# Mutations at the interface of a minibinder and a helix-turn-helix protein

## The starting design

The starting design is a 91-residue minibinder that lays its first and third helices against a helix-turn-helix domain-containing protein from Campylobacterales. The target sequence may represent a single domain of that protein.

Target: MAKLIDMSESSLYQNFKTITSMSPIQFQKKIRLEEAKLMLLNQNIEASEVAFAVGYESPSQFSREYSRMFGMSPKAHAEFLKKEIA

Starting design: SYEEELKELYEEVVKLLEEQKKMYEELKKKGIPISEEDKEKIEEALKEAEEIKEEYKKVPPMSKEGIKLMRKLKELAMKIFEILKKIIRNQ

Co-folded model of the target and the binder:
């Protein structure tokens, strides 16, 4: 019976998680933060401007989630990556 | 490497879109009611996703264009997800 319910909302979320290893919300965050990382590598962009550009309402929330994902603050990570690429 | 991580993310988005297409086709095959508006939205999103996938092959993954294309693919996948959820909830 459970396998006959591929069409349930729970199945839809489980399928999403099986494929991406993430919830839909986490998936959106990951792509948003990857875009932010690239923007920070560009010169002349402040972290607060990047936060708003990728859809955060709060620069502090952006910094927390960015740091959680990448292990460094947005500013520190941009500086680190610029040295590695250069 | 970051490029490898972006390629993995891209492959996951593409796989998600493929599974959503299968889910959509199964709903149609089983005769589940789908409005013409929702059919059009899903089919247009899937067509646009195919076009973006072809564009993505032509650009460096770490480029501004590559990231924007992946963002568009993600937005299409989320749009299809929400429509599929609505269709299922209406059952």
């Amino acid at each position: 019976m459970a396998k006959l319910i591929d069409m349930s909302e729970s199945s839809l979320y489980q399928n999403f998680k099986t494929i991406t290893s993430m919830s839909p919300i986490q998936f959106q965050k990951k792509i948003r933060l990857e875009e932010a990382k690239l923007m920070l590598l560009n010169q002349n962009i402040e972290a607060s401007e990047v936060a708003f550009a990728v859809g955060y309402e709060s620069p502090s929330q952006f910094s927390r989630e960015y740091s959680r994902m990448f292990g460094m603050s947005p500013k520190a990570h941009a500086e680190f990556l610029k040295k590695e690429i250069a | 490497s970051y490029e490898e991580e972006l390629k993995e993310l891209y492959e996951e988005v593409v796989k998600l879109l493929e599974e959503q297409k299968k889910m959509y086709e199964e709903l149609k095959k089983k005769g589940i009611p789908i409005s013409e508006e929702d059919k059009e939205k899903i089919e247009e999103a899937l067509k646009e996703a195919e076009e973006i996938k072809e564009e993505y092959k032509k650009v460096p993954p770490m480029s501004k264009e590559g990231i924007k294309l992946m963002r568009k693919l993600k937005e299409l996948a989320m749009k299809i997800f929400e429509i599929l959820k609505k269709i299922i909830r209406n059952q």

All structures and binding effects described here are computed, not measured.

On binder helix 1, Tyr2 and Leu6 meet target Glu34, while Leu9, Val13 and Leu16 cover a largely nonpolar surface that includes target Phe16, Ile19, Phe27 and Ile31. On helix 3, Met78, Phe81, Leu84 and Ile88 gather around target Leu12, Tyr13, Phe16 and Pro24. Binder Arg71 and Arg89 form salt bridges with target Glu35 and Glu9, respectively.

Each mutant is made from the best design so far and compared with it. All mutations are in the binder.

## Y2E and M23K

Where Y2E and M23K are made, the binder's predicted affinity falls. In the starting design, Tyr2 hydrogen-bonds to target Glu34 and rests against target Lys37, while Met23 touches target Leu12. The mutant cannot be placed reliably on the target, so its contacts are unknown. Plausibly, a glutamate near an acidic residue and a lysine near a nonpolar one are both unfavorable, but their effects cannot be separated. Neither is kept.

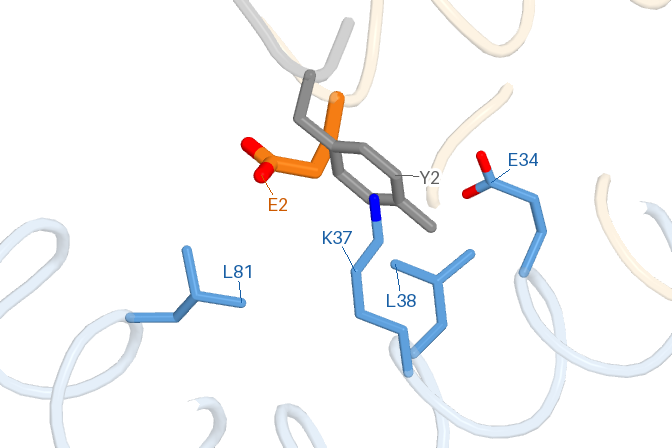
The Y2E site, with the old side chain in gray, the new one in orange, and target Glu34, Lys37, Leu38 and Leu81 in blue. Only one of the repeated predictions is pictured each time, with dashes for its possible hydrogen bonds; the text goes by what most predictions agree on, which may be fewer bonds.

## I67M and L84F

Following I67M and L84F, the complex shows greatly improved predicted binding. On helix 3, Met67 retains the isoleucine's contacts with target Glu35 and Leu38 and also reaches Glu34. Phe84 sets a larger, aromatic surface against target Leu12, which the leucine also touched. Nearby packing shifts, with binder Met78 exchanging target Pro24 for Phe27 and binder Leu16 gaining target Thr20. Better filling of the interface may explain the gain, though neither mutation can be credited alone. Both are carried forward.

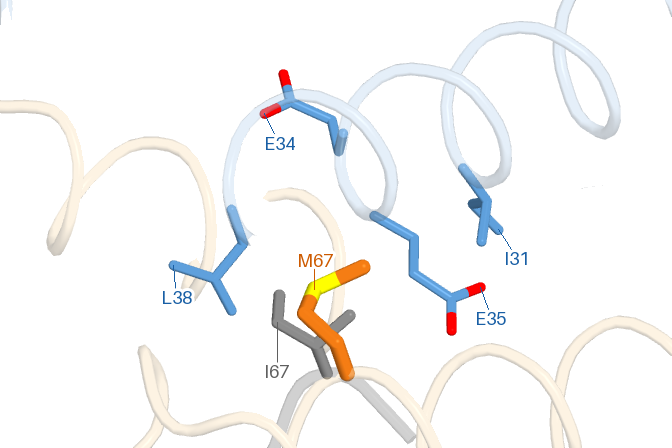
The I67M site beside target Ile31, Glu34, Glu35 and Leu38.

## M78T

Within the binder, M78T sharply decreases the expected affinity for the target. Met78 extends from helix 3 to target Phe16, Phe27 and Gln28, whereas the threonine mutant has no dependable modelled placement. A short, polar, branched side chain probably cannot fill the space between these aromatic residues, and it is also less suited to a helix. Met78 stays.

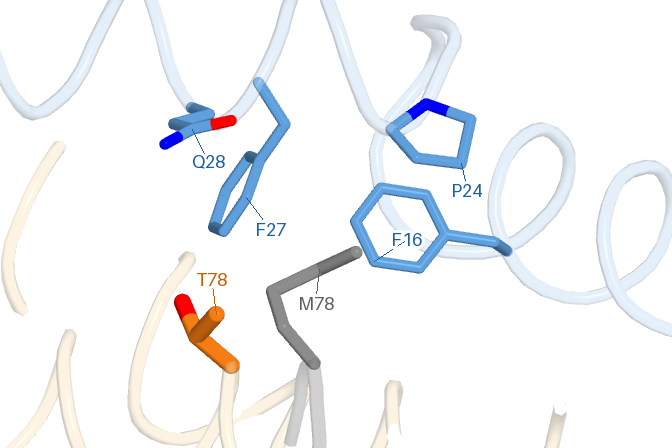
The M78T site among target Phe16, Pro24, Phe27 and Gln28.

## E12R and K74N

Modelled in complex with the target, the mutant carrying E12R and K74N appears to be a stronger binder. Glu12, on helix 1, only grazes target Ile19, Thr20 and Met22. Arg12 lies against target Thr20 and Phe27 and hydrogen-bonds to the Thr20 backbone. On helix 3, Asn74 keeps the lysine's contacts with target Phe27 and Ile31 but gives up Gln28. Among other shifts, binder Lys64 gains a hydrogen bond to target Gln43. Closer engagement at position 12 is a plausible contributor, although it is not isolated. This mutant becomes the best design so far.

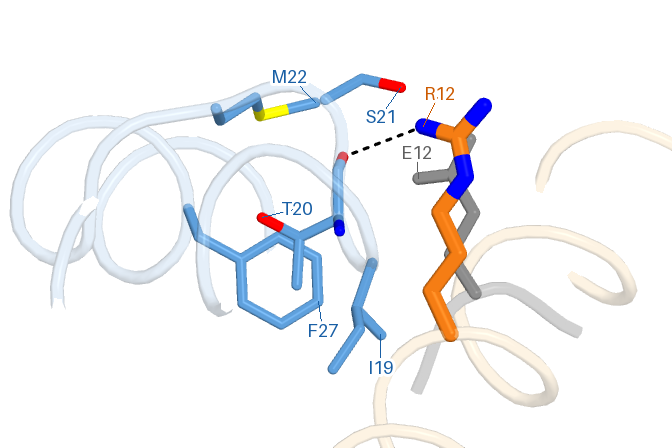
The E12R site with target Ile19, Thr20, Met22 and Phe27.

## R12H and S63T

In predicted binding, the mutant with R12H and S63T is essentially unchanged. His12 still meets target Thr20 and Phe27 but lacks the backbone hydrogen bond, which suggests that this bond is dispensable. Binder position 63, in a loop, scarcely reaches target Leu38 as either serine or threonine. The mutations are not retained.

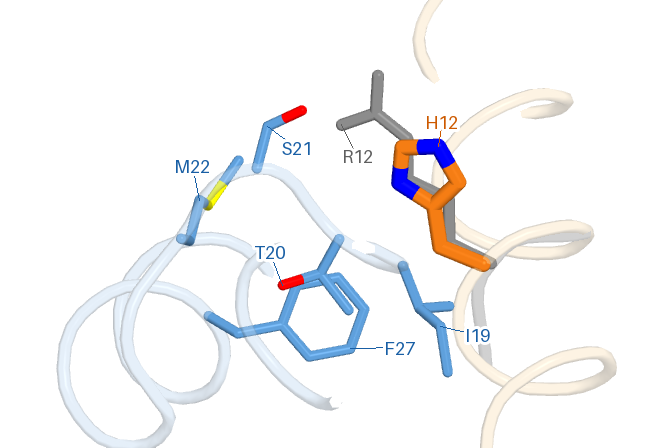
The R12H site with target Ile19, Thr20, Met22 and Phe27.

## R71F

Where R71F is made, the computed affinity drops steeply. Arg71, on helix 3, forms a salt bridge with target Glu35, hydrogen-bonds to the backbone of target Ala53 and touches target Val54. Phenylalanine can make neither polar interaction and lies instead against target Gln28, Ile31 and Arg32. The hydrogen bond from binder Lys64 to target Gln43 also disappears. The new packing apparently cannot compensate for the lost polar contacts, and Arg71 is kept.

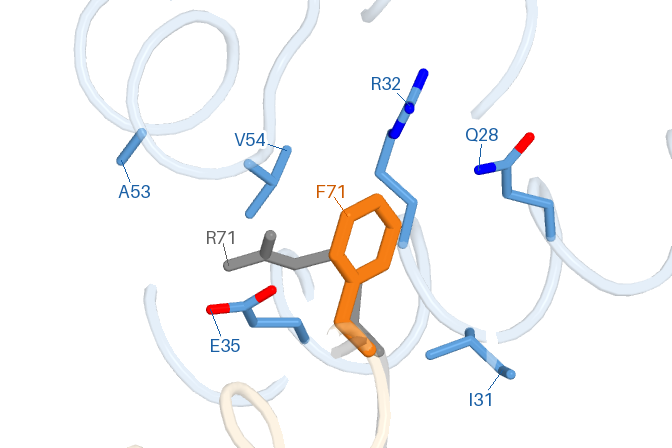
The R71F site with target Gln28, Ile31, Arg32, Glu35, Ala53 and Val54.

## K64L and R89N

Following K64L and R89N, the modelled complex shows about the same binding. Near the beginning of helix 3, Leu64 keeps the lysine's packing against target Met39 and Gln43 and adds Leu38, but it loses the hydrogen bond to Gln43. At the other end, binder residue 89 makes only marginal contact with target Glu9 in either model. Gains and losses may cancel, and neither mutation is adopted.

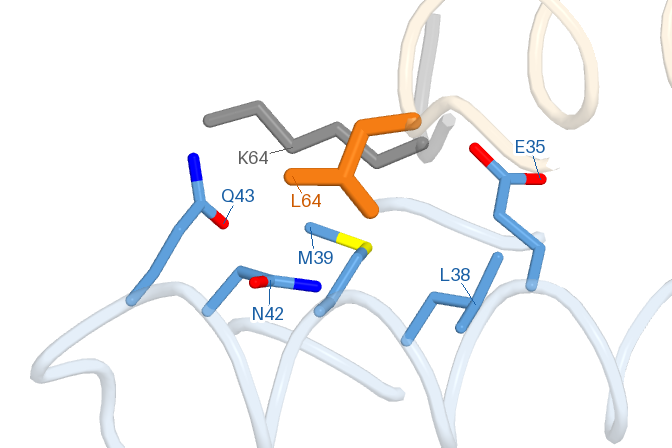
The K64L site near target Leu38, Met39 and Gln43.

## E19S

The E19S change does not appreciably alter the binder's predicted affinity. Glu19, on helix 1, rests against target Ile19, whereas the serine hydrogen-bonds to target Asn15. Binder Lys15 also loses its contact with target Ile19. This looks like an even trade of packing for a polar interaction, and Glu19 remains.

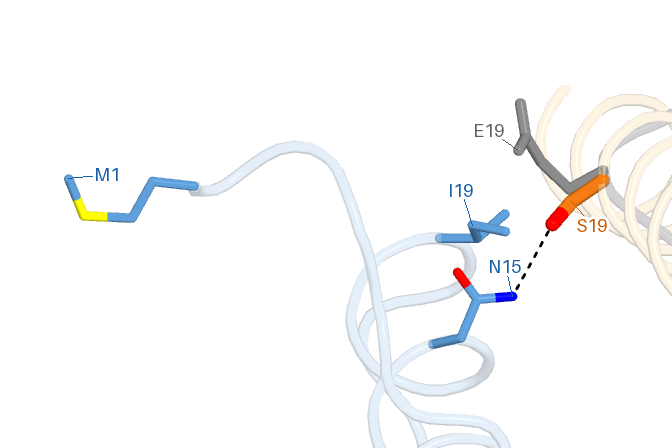
The E19S site with target Met1, Asn15 and Ile19.

## K64V

The K64V mutant, modelled with the target, seems to bind more strongly. Valine gives up the lysine's contacts with target Gln43, including the hydrogen bond, and sits against target Leu38 and Met39. A compact nonpolar side chain may suit this patch. However, leucine reaches the same residues without a gain when paired with R89N, so the contacts do not fully explain the result. K64V is carried forward.

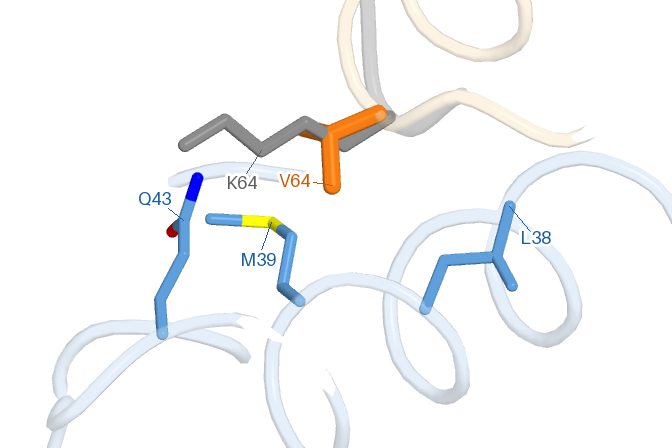
The K64V site beside target Leu38, Met39 and Gln43.

## L16H and N74Q

In terms of computed binding, the mutant with L16H and N74Q is little changed. His16, on helix 1, touches target Phe16 and Ile19 as the leucine does, and Gln74 preserves the contacts with target Phe27 and Ile31. Binder Met78 loses contact with target Phe16. The pair seems tolerated because both new side chains keep the same partners, but it is not taken forward.

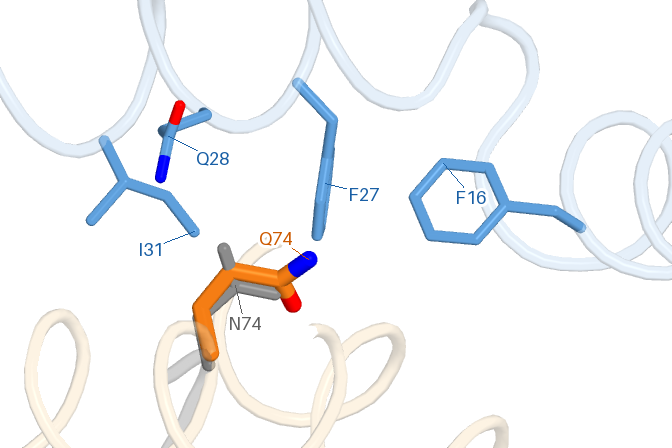
The N74Q site with target Phe16, Phe27, Gln28 and Ile31.

## M62L and N74M

Where M62L and N74M are made, predicted affinity is preserved. Binder loop residue 62 only brushes target Leu38 in either form. Met74 adds target Gln28 to the contacts with Phe27 and Ile31, while binder Arg12 loses its contact with target Phe27. A nonpolar side chain at position 74 brings no evident advantage in this pairing, and the best design so far stands.

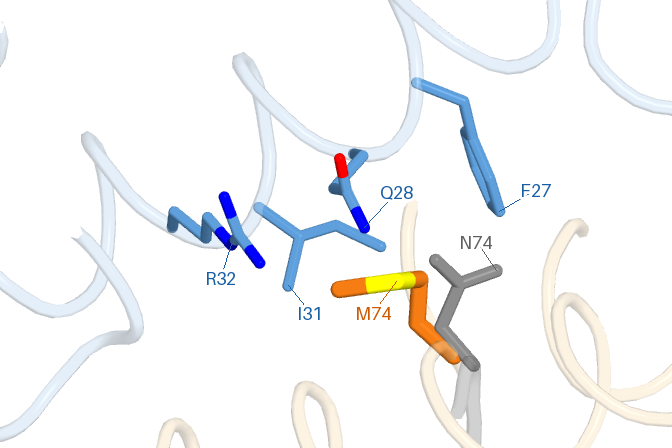
The N74M site with target Phe27, Gln28, Ile31 and Arg32.

## L27M

Following L27M, the complex is expected to bind much as before. In the best design so far, Leu27 lies late in helix 1 and just skims target Ile5. Methionine reaches target Met7, but this contact with a loop at the rim of the interface seems to add little. Leu27 is retained.

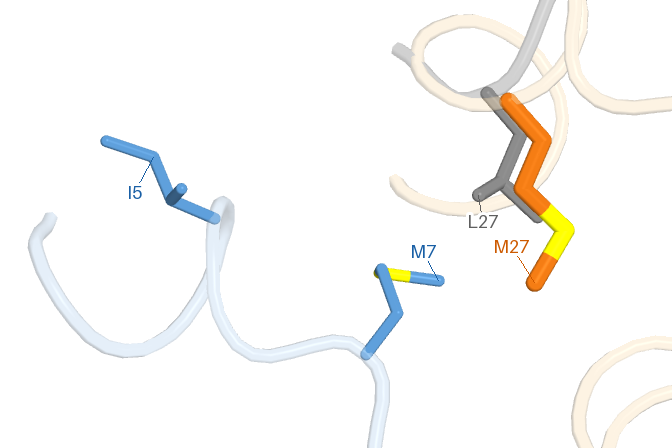
The L27M site near target Ile5 and Met7.

## L6V and V13R

Together, L6V and V13R greatly decrease the binder's predicted affinity. Leu6 rests against target Glu34, whereas the shorter valine has no consistent target contact. Arg13 keeps the contact that Val13 makes with target Phe27 and adds Ile31, bringing a charged side chain onto a nonpolar patch. Elsewhere on helix 1, Tyr2 loses its packing against target Glu34, and Leu9 and Arg12 both lose target Phe27. This suggests that the helix is less well seated, though either mutation could be responsible. Both are discarded.

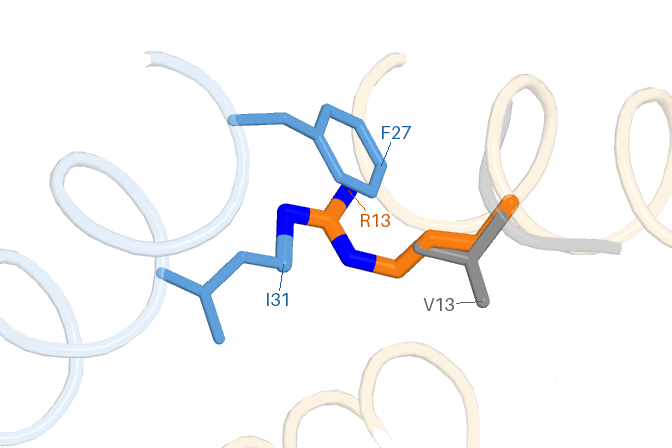
The V13R site against target Phe27 and Ile31.

## Q20W

Modelled in the complex, the Q20W mutant seems no different as a binder. Gln20, on helix 1, has no persistent contact with the target, while tryptophan reaches target Leu12 and Phe16. The contacts do not explain why this added packing brings no gain. Gln20 stays.

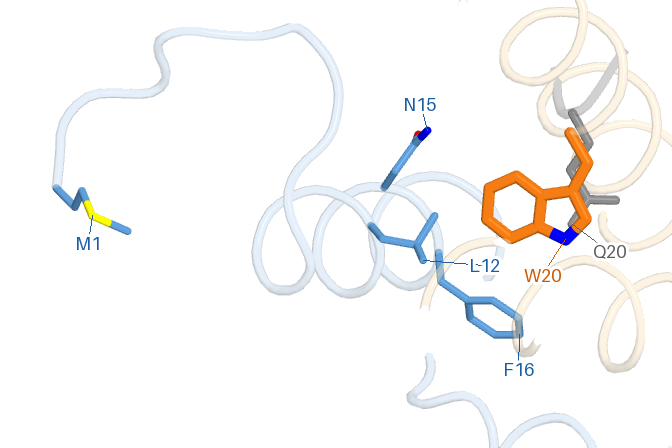
The Q20W site with target Met1, Leu12, Asn15 and Phe16.

## R12K and K30R

In predicted binding, the mutant with R12K and K30R is on a par with the best design so far. Lys12 keeps the contacts with target Thr20 and Phe27 and makes a hydrogen bond to the Thr20 backbone, which Arg12 lacks in the current model. At the end of helix 1, Arg30 lies against target Leu4 and Ile5, where the lysine only grazes Ile5. These additions yield no clear benefit, and the pair is not kept.

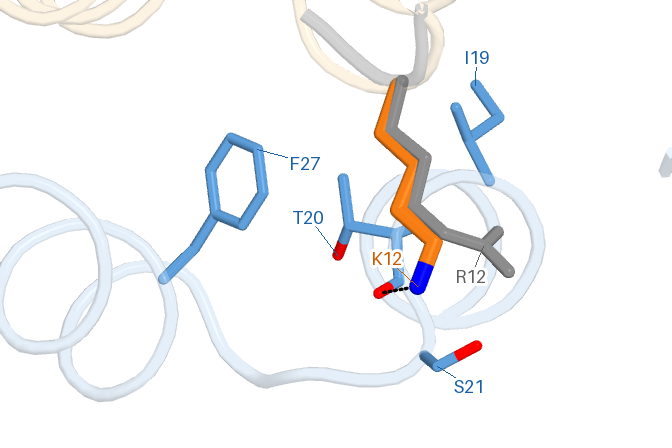
The R12K site with target Ile19, Thr20, Ser21 and Phe27.

## R12K

Where R12K is made alone, computed affinity is again preserved. Lys12 once more meets target Thr20 and Phe27 and hydrogen-bonds to the Thr20 backbone. Arginine, histidine and lysine all share this packing and fare similarly, so it probably matters more than the hydrogen bond. Arg12 remains.

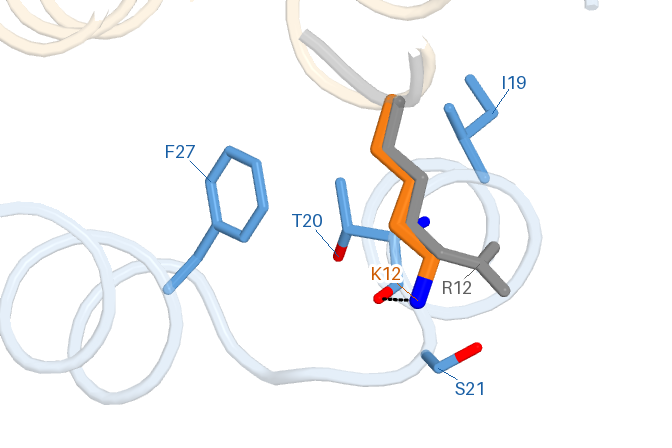
The R12K mutation beside target Ile19, Thr20, Ser21 and Phe27.

## The final design

The best design overall carries E12R, K64V, I67M, K74N and L84F. It is predicted to bind far better than the starting design, and its interface is modelled with confidence.

Final design: SYEEELKELYERVVKLLEEQKKMYEELKKKGIPISEEDKEKIEEALKEAEEIKEEYKKVPPMSVEGMKLMRKLNELAMKIFEIFKKIIRNQ

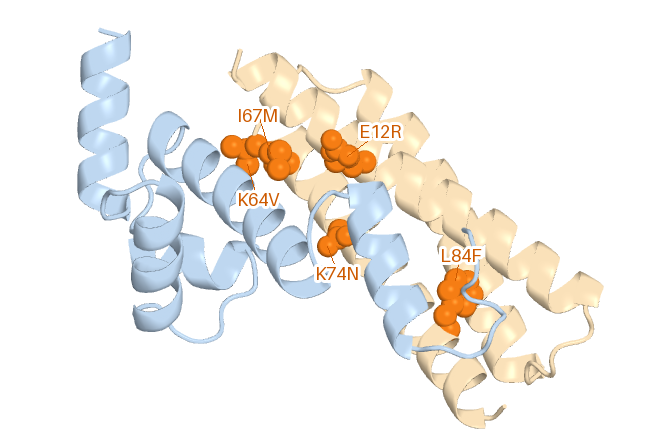
The whole final complex, with the target in pale blue, the binder in pale orange and the side chains that differ from the start as orange spheres.

## What the target wants from a binder

The predictions favor two helices that cover target Leu12, Phe16, Phe27 and Ile31 with mostly nonpolar side chains. Single mutations give the clearest support for two binder residues on helix 3: a long, nonpolar methionine at 78, beside target Phe16, and an arginine at 71, paired with target Glu35. A compact valine at 64 is favored against target Leu38 and Met39, and Met67 and Phe84 are favored as a pair. Binder Leu9, Phe81, Lys85 and Ile88 also line the interface, although their contributions are untested.

The models further favor Arg12 together with Asn74. Binder position 12 accepts arginine, lysine or histidine, each reaching target Thr20 and Phe27, and position 74 accepts polar or nonpolar side chains. Extra contacts from binder positions 20, 27 and 30 bring no clear predicted gain.

The predictions argue against a short polar residue at binder position 78 and against trading the Arg71 salt bridge for aromatic packing. On the less direct evidence of paired mutations, they also favor keeping Tyr2 and Leu6 against target Glu34, and avoiding charged side chains at binder positions 13 and 23, which face nonpolar parts of the target.